# Minibinder design against an archaeal DUF3783 domain-containing protein

The target is a DUF3783 domain-containing protein from Archaea.

Target sequence: MILLIGFRDDEVERIEEVLGEEVFSVGEGGLNREVSEVLSSPRDYHGYADVGGKFLIMHEIPGERVGEIVKGVKGVVGEVIPATTTPTSLRWRLSDLLEELKKEDEYFRSLRSPPNTS

Starting binder sequence: NRLEEIKKRIEEILEIMKKMYEKGKKEVDEYEAKGEKAIPFVPSLFAYFYELVFELKELLKEIGGDEEIEKELEEVKSKMEELEKRVYAQ

Folding the sequences together gives this model.
């Protein structure tokens, strides 16, 4: 299952075309819910949320498909903060997970920096 | 010359993947030592790692494969997959 947070409707439609599978756009009503609750009824939380970025959450997606999905999404919107779910993260409040993902994105960007960081 | 540039990029990706593994292992070890689950870093770690696996495999196709590079990729993938199993066993 694929969740998108912070995407416009036209972006969501194009991502579904590129990936060839259904994706679920999560709105503000999902932000204060546990990730597992949103995943169990994603259409109940359908909408748009302005969260200061674009987030891609992948649940029960094989690793080889994960890379394809991230590449496909970046092809539509340029920048995305990707994540897979884990047993622990499923119990997090979605808004708390998104804040943590922003911090992790800073770390992963620093790994791609051309300057010496050692 | 183009082959050298592609191989240099592949080496950079492999080095990033090894750093990601070491960081991920440190996080998981520390949380397990506290009796906690590895929460903050792990959800994005696997997503970014598999993105790099995909990119590296595309670059390998461009150079027609390379046995040494493929062996290094499999070594770091195997380590990350072991780490992933620890996380999902929680």
């Amino acid at each position: 299952m694929i969740l998108l947070i912070g995407f416009r409707d036209d972006e969501v439609e194009r991502i579904e075309e590129v990936l060839g599978e259904e994706v679920f756009s999560v709105g503000e009503g999902g932000l204060n819910r546990e990730v597992s609750e949103v995943l169990s009824s994603p259409r109940d939380y359908h909408g748009y949320a302005d969260v200061g970025g674009k987030f891609l959450i992948m649940h029960e997606i094989p690793g080889e498909r994960v890379g394809e999905i991230v590449k496909g999404v970046k092809g539509v919107v340029g920048e995305v903060i990707p994540a897979t779910t884990t047993p622990t993260s499923l119990r997090w409040r979605l808004s708390d997970l998104l804040e943590e993902l922003k911090k992790e994105d800073e770390y992963f960007r620093s790994l791609r920096s051309p300057p010496n960081t050692s | 010359n183009r082959l050298e540039e592609i191989k240099k990029r592949i080496e950079e990706i492999l080095e990033i993947m090894k750093k990601m593994y070491e960081k991920g292992k440190k996080e998981v070890d520390e949380y397990e030592a506290k009796g906690e689950k590895a929460i903050p870093f792990v959800p994005s770690l696997f997503a970014y790692f598999y993105e790099l696996v995909f990119e590296l495999k595309e670059l390998l196709k461009e150079i027609g494969g390379d046995e040494e590079i493929e062996k290094e990729l499999e070594e770091v993938k195997s380590k990350m997959e072991e780490l992933e199993k620890r996380v999902y066993a929680q």

All structures and binding effects here are computed predictions, not measurements.

## Helix 2 and its neighbours

The binder's I39M/Y48F variant is set against the starting design, the first incumbent, and its predicted binding is indistinguishable. Binder Y48, in helix 2, lies against target P82 and F108 and hydrogen-bonds to target D105. Phenylalanine lacks the hydroxyl for that bond and rests on target F108 and R112. Binder loop position 39 gives up only a marginal contact.

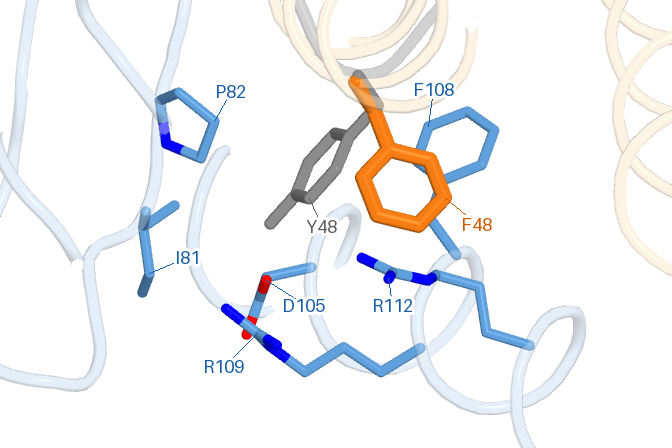
Y48F near target P82, D105, F108 and R112, with the old side chain gray, the new one orange and target residues blue. Each close-up shows one of several predicted models, with close polar atoms joined by dashes; a bond that most other predictions lack is treated as absent in the text.

Change: M20F/P40N/Y48A. Predicted effect on the binder's hold: looser. Binder F20, in helix 1, adds target L111 to its contacts, while loop residue N40 makes no lasting contact. Binder A48 trades the tyrosine's interactions for a backbone hydrogen bond to target R112. Losing the ring is a plausible cause, though the mutations are not separated.

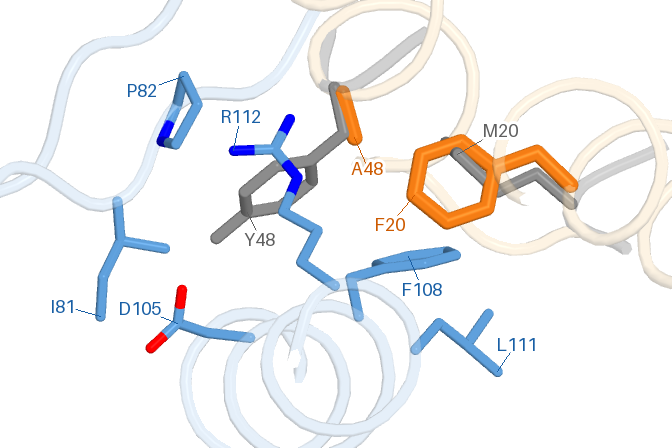
Y48A and M20F near target P82, D105, F108, L111 and R112.

Carrying I16V/S44G, the design is predicted to bind more strongly, and it becomes the incumbent. Binder V16 keeps isoleucine's contacts with target L111 and R112. In helix 2, binder G44 hydrogen-bonds to target E104 through its backbone, replacing serine's side-chain bond. Binder Y48 and L52 gain packing against target D105 and R112 respectively, so glycine may let the helix settle closer.

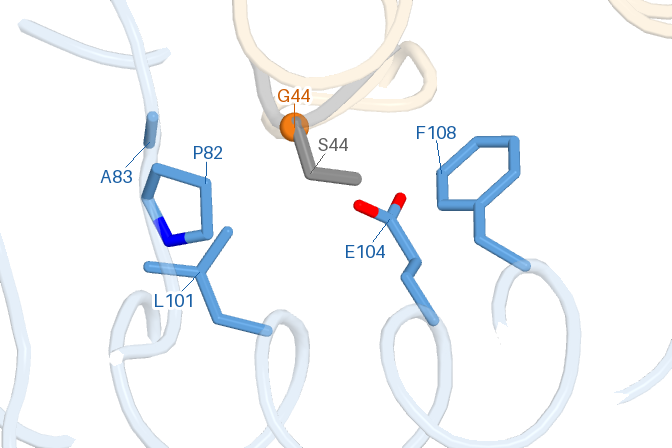
S44G near target P82, A83, L101 and E104.

Here M20I/V42S/F54H is examined. Modelled binding is enhanced, and all three mutations are carried forward. Binder loop residue S42 hydrogen-bonds to target E104, where valine leaned against target E104 and F108. Binder I20 still meets target F108, and binder H54 keeps a ring against target G67, E68 and K71. Polar side chains may suit these charged neighbours, but no single mutation can be credited.

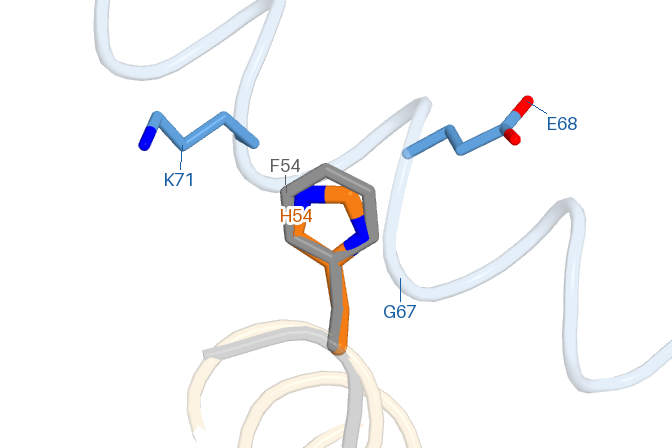
F54H beside target G67, E68 and K71.

## Helix 3 and the start of helix 2

On the predictions, K77R is a non-event for binding, and the incumbent stays. Neither lysine nor arginine at this helix 3 position makes a lasting contact with the target, and the charge is unchanged.

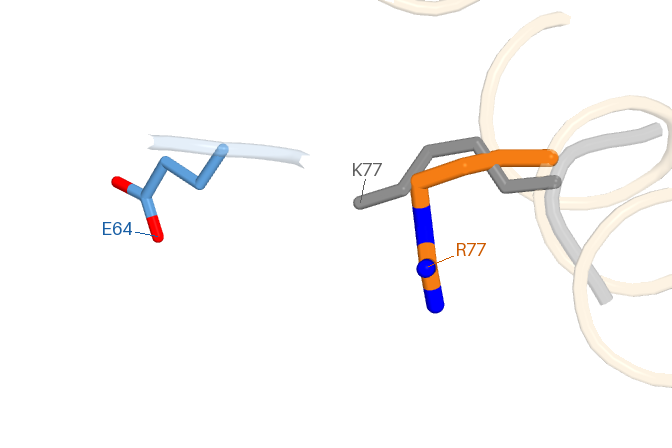
K77R shown with target E64.

The G44M/A47W/H54Q variant is set against the incumbent, and its predicted binding is far inferior. The complex cannot be modelled reliably, so the new contacts are unknown. In the incumbent, binder G44 sits at target E104, A47 against target P82 and A83, and H54 against target G67, E68 and K71. Methionine and tryptophan may be too large to replace such small residues.

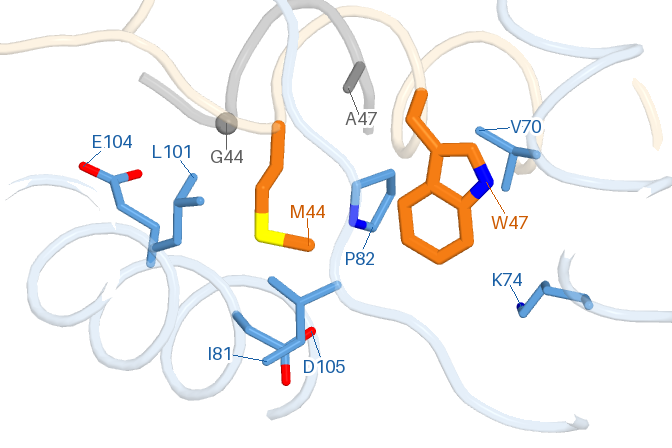
A47W and G44M shown with target V70, P82, L101 and E104.

## Helix 1 against target L111 and R112

Change: V16I. Expected effect on the hold: neither tighter nor looser, so valine stays. Both side chains contact target L111 and R112, and a backbone hydrogen bond regained between binder P43 and target T84 brings no evident benefit. This reversal suggests that S44G supplies the gain from I16V/S44G.

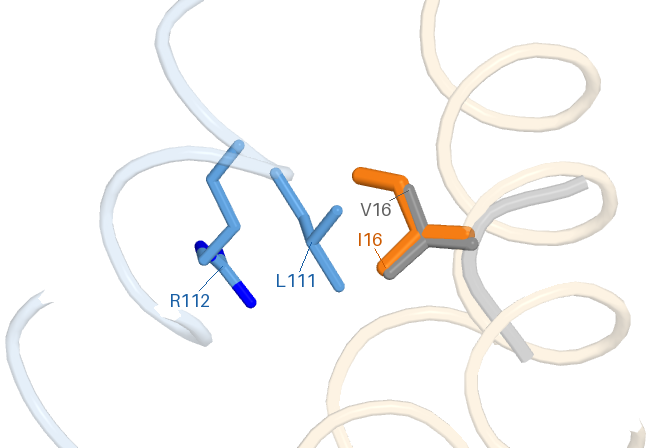
V16I beside target L111 and R112.

Carrying V16Y/F46L, the candidate is predicted to bind no differently and is not kept. Binder Y16 retains target L111 and R112 and adds a hydrogen bond to the backbone of target S113, while binder L46 only grazes target T84. Losses elsewhere include the bond from binder S42 to target E104. Position 16 appears to have room for a large ring.

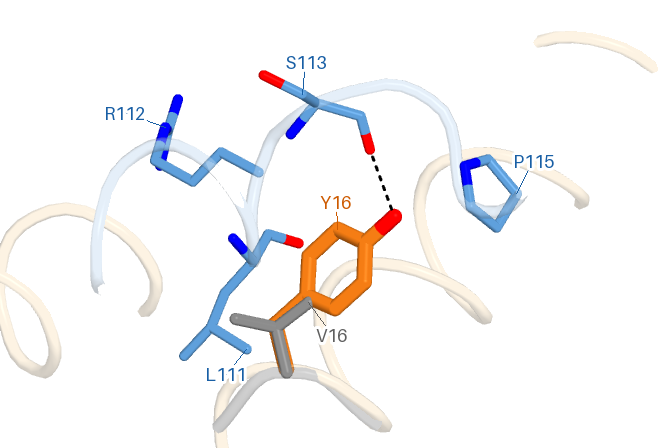
V16Y near target L111, R112 and S113.

## Helices 2 and 3 along target P82 to P87

Here Y48L/Y88P is examined. Computed binding is diminished. Binder L48 touches target F108 and R112 but loses target P82 and D105. In helix 3, binder Y88 lies along target T85, T86 and P87 and hydrogen-bonds to the T85 backbone, whereas proline offers only a backbone bond to target T88. Either loss could matter, as could proline's tendency to distort helices.

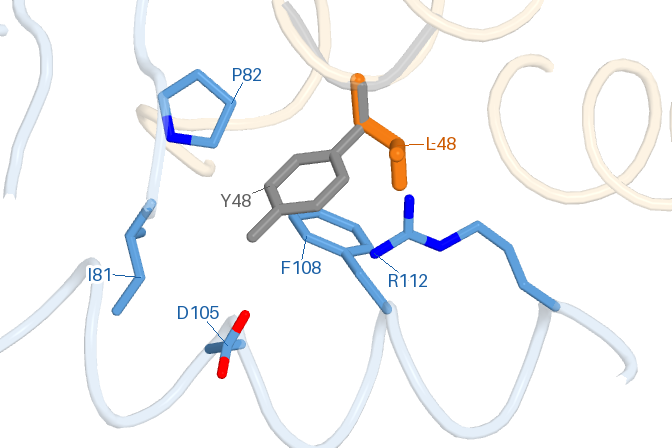
Y48L near target P82, D105, F108 and R112.

As modelled, K37R/F46L/A47M is a large loss for binding. Binder positions 37 and 46 have little or no target contact before or after. Binder M47 still meets target P82 and A83, but binder P43, Y48 and E51 lose contact with target E100, P82 and V70 respectively. The longer side chain may wedge helix 2 away, although it is not tested alone.

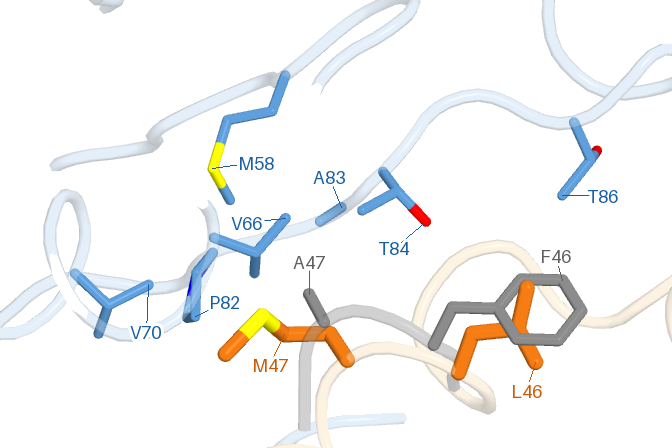
A47M and F46L near target V70, P82, A83 and T84.

The Y48I/V87F variant is set against the incumbent, and its predicted binding is indistinguishable, so it is not adopted. Binder I48 keeps target P82 and F108 without the bond to target D105, and binder F87 rests on target T86 as valine does. Together with Y48F, this suggests that the tyrosine hydroxyl is dispensable.

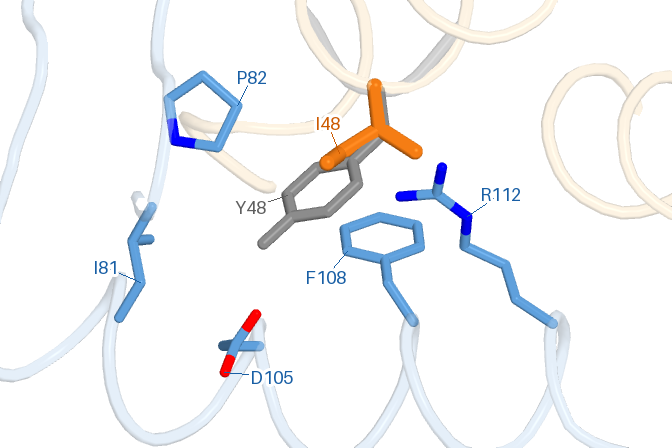
Y48I near target P82, D105 and F108.

## The charged edge of helix 2 and the binder's C-terminus

Change: E55L. Predicted effect on the hold: neither tighter nor looser, and glutamate stays. Binder E55 forms a salt bridge with target R112, which uncharged leucine merely brushes. The bridge seems to contribute little, as is common for ion pairs that compete with water.

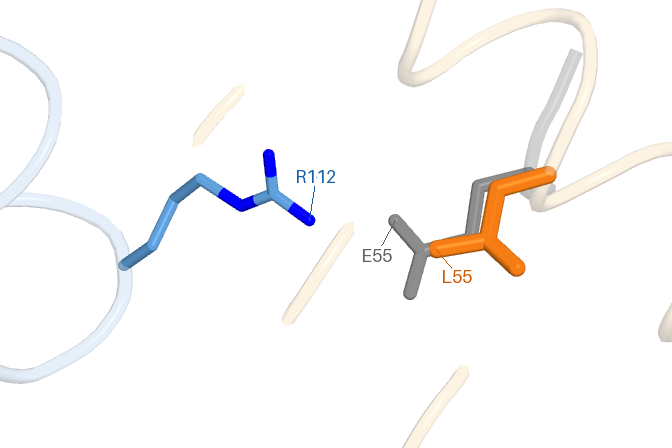
E55L shown with target R112.

Carrying E55Y/Q90Y, the candidate is expected to bind much like the incumbent, which remains. Binder Y55 loses the bridge to target R112 and finds no stable replacement. At the binder's C-terminus, position 90 only skims target P87 with either side chain, so neither new ring adds real packing.

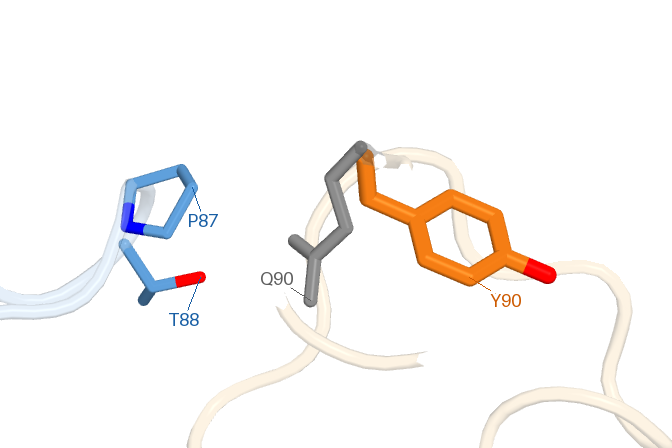
Q90Y near target P87 and T88.

Here E55A/V87I is examined. Predicted binding is unaffected, and neither mutation is kept. Alanine also removes the bridge to target R112, while binder I87 preserves valine's contact with target T86. A new salt bridge joins binder K77 to target E64, with no net gain.

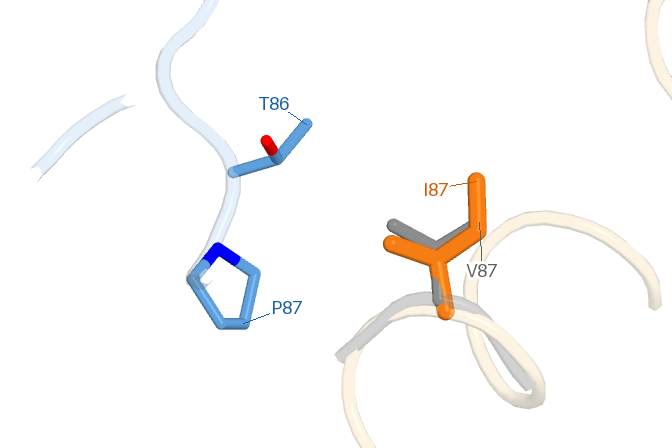
V87I beside target T86 and P87.

## The contact faces of helices 1 and 2

By computation, K19F/Y50H/E51M is a non-event for binding, and the incumbent stands. Binder F19 turns a glancing contact into packing against target Y107 and L111, and binder H50 stays on target G63 and V66. Binder M51 keeps target V70 but forfeits salt bridges to target K74 and R112, while binder Y48 leaves target P82 and D105. Gains and losses may cancel.

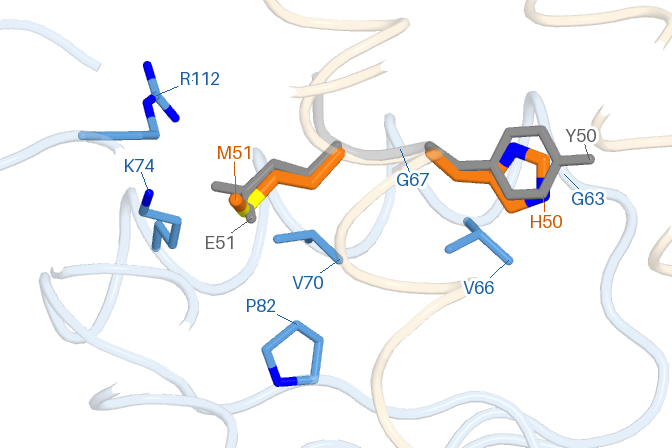
E51M and Y50H near target G63, V66, V70, K74 and R112.

The E55Q variant is set against the incumbent, and its modelled binding is indistinguishable, so it is not kept. Glutamine has nearly glutamate's shape without the charge, and the salt bridge to target R112 fades to a faint touch. The charge again looks optional.

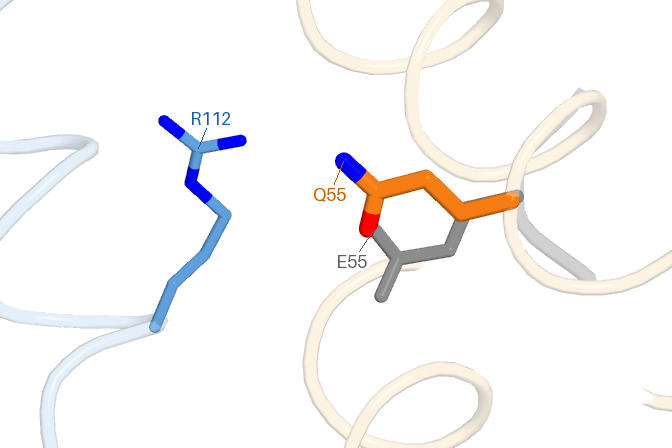
E55Q shown with target R112.

Change: I20S/G44H/F46Y. Predicted effect on the hold: far looser. Binder H44 presses against target I81, P82, E104, D105 and F108, while neighbouring binder P43 loses its packing with target W92, E100 and E104. Bulk at 44 probably displaces the loop. Binder S20 also largely gives up target F108, which may contribute, and binder Y46 gains contact with target T84.

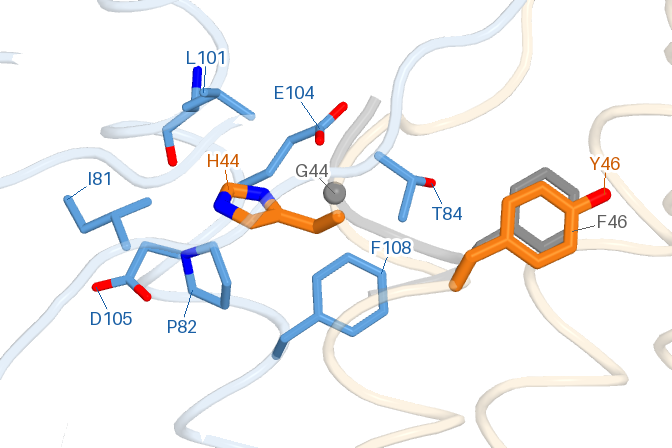
G44H and F46Y near target P82, T84, E104, D105 and F108.

## The end of helix 3 and the interface rim

Carrying Y88H, the design is predicted to bind more strongly, and it becomes the incumbent. Binder H88 keeps target P87 but loses tyrosine's packing with target T85 and T86 and its hydrogen bond to the T85 backbone. The gain belongs to this mutation alone, yet the contacts do not explain it.

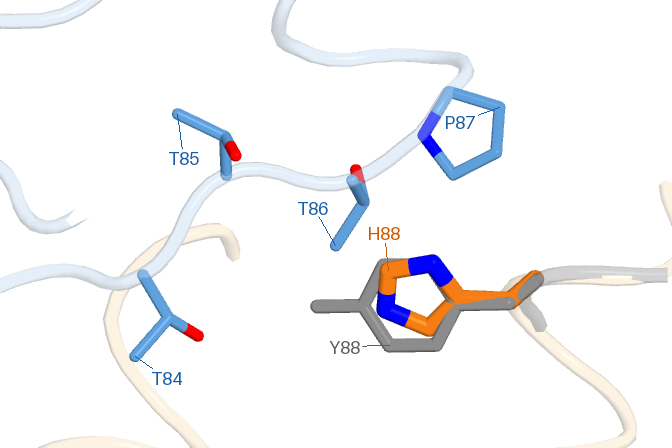
Y88H beside target T85, T86 and P87.

Here E15A/L52A/E67K is examined. Computed binding is unaffected, and the incumbent stays. Binder positions 15 and 67 have no lasting target contact before or after. Shortening binder L52 removes its contact with target R112, apparently at little cost.

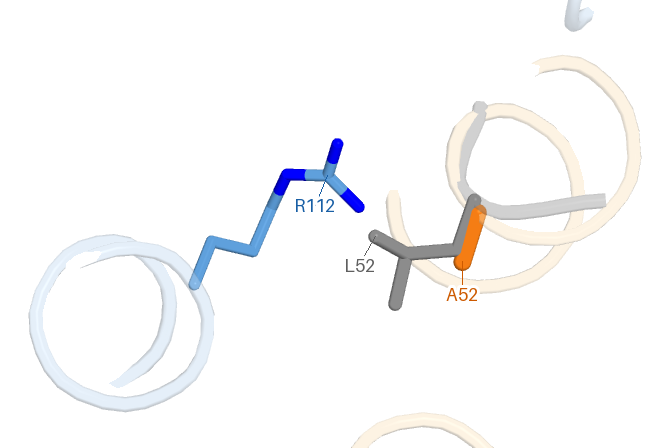
L52A shown with target R112.

## The whole interface

The best design carries I16V/M20I/V42S/S44G/F54H/Y88H. It is predicted to bind far better than the starting design, and its interface is modelled with confidence.

Final binder sequence: NRLEEIKKRIEEILEVMKKIYEKGKKEVDEYEAKGEKAIPFSPGLFAYFYELVHELKELLKEIGGDEEIEKELEEVKSKMEELEKRVHAQ

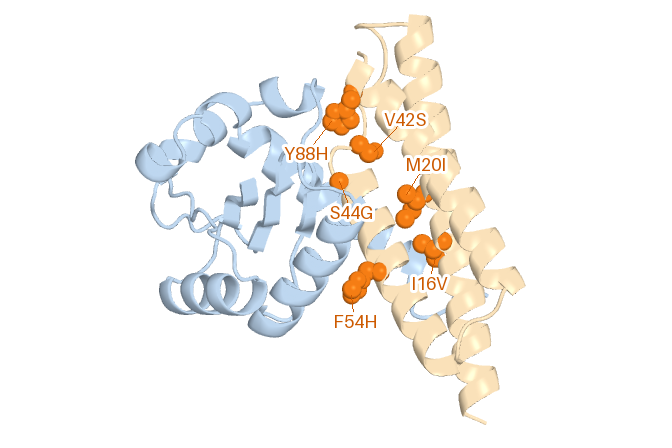
The final complex, with the target pale blue, the binder pale orange and side chains that differ from the start as orange spheres.

The predictions favor a close fit of binder helix 2 and the loop before it. Binder P43 nestles among target W92, L97, E100, L101 and E104, and binder S42 and G44 hydrogen-bond to target E104. Glycine at binder position 44 and alanine at 47, facing target P82 and A83, appear central: every candidate with a bulky residue at either fares far worse, though always alongside other mutations.

Around target F108, the predictions favor nonpolar bulk from binder I20, L45 and position 48. Tyrosine, phenylalanine and isoleucine all appear acceptable at 48, whereas alanine and leucine occur only in weaker multi-mutation candidates. Histidine is favored at binder 88, against target P87, and suits binder 54, against target G67, E68 and K71. Binder positions 16 and 87 accept hydrophobic side chains of several sizes, and 55 needs no charge.

Above all, the predictions argue against enlarging binder positions 44 and 47, and they give some reason to avoid proline at 88 and serine at 20.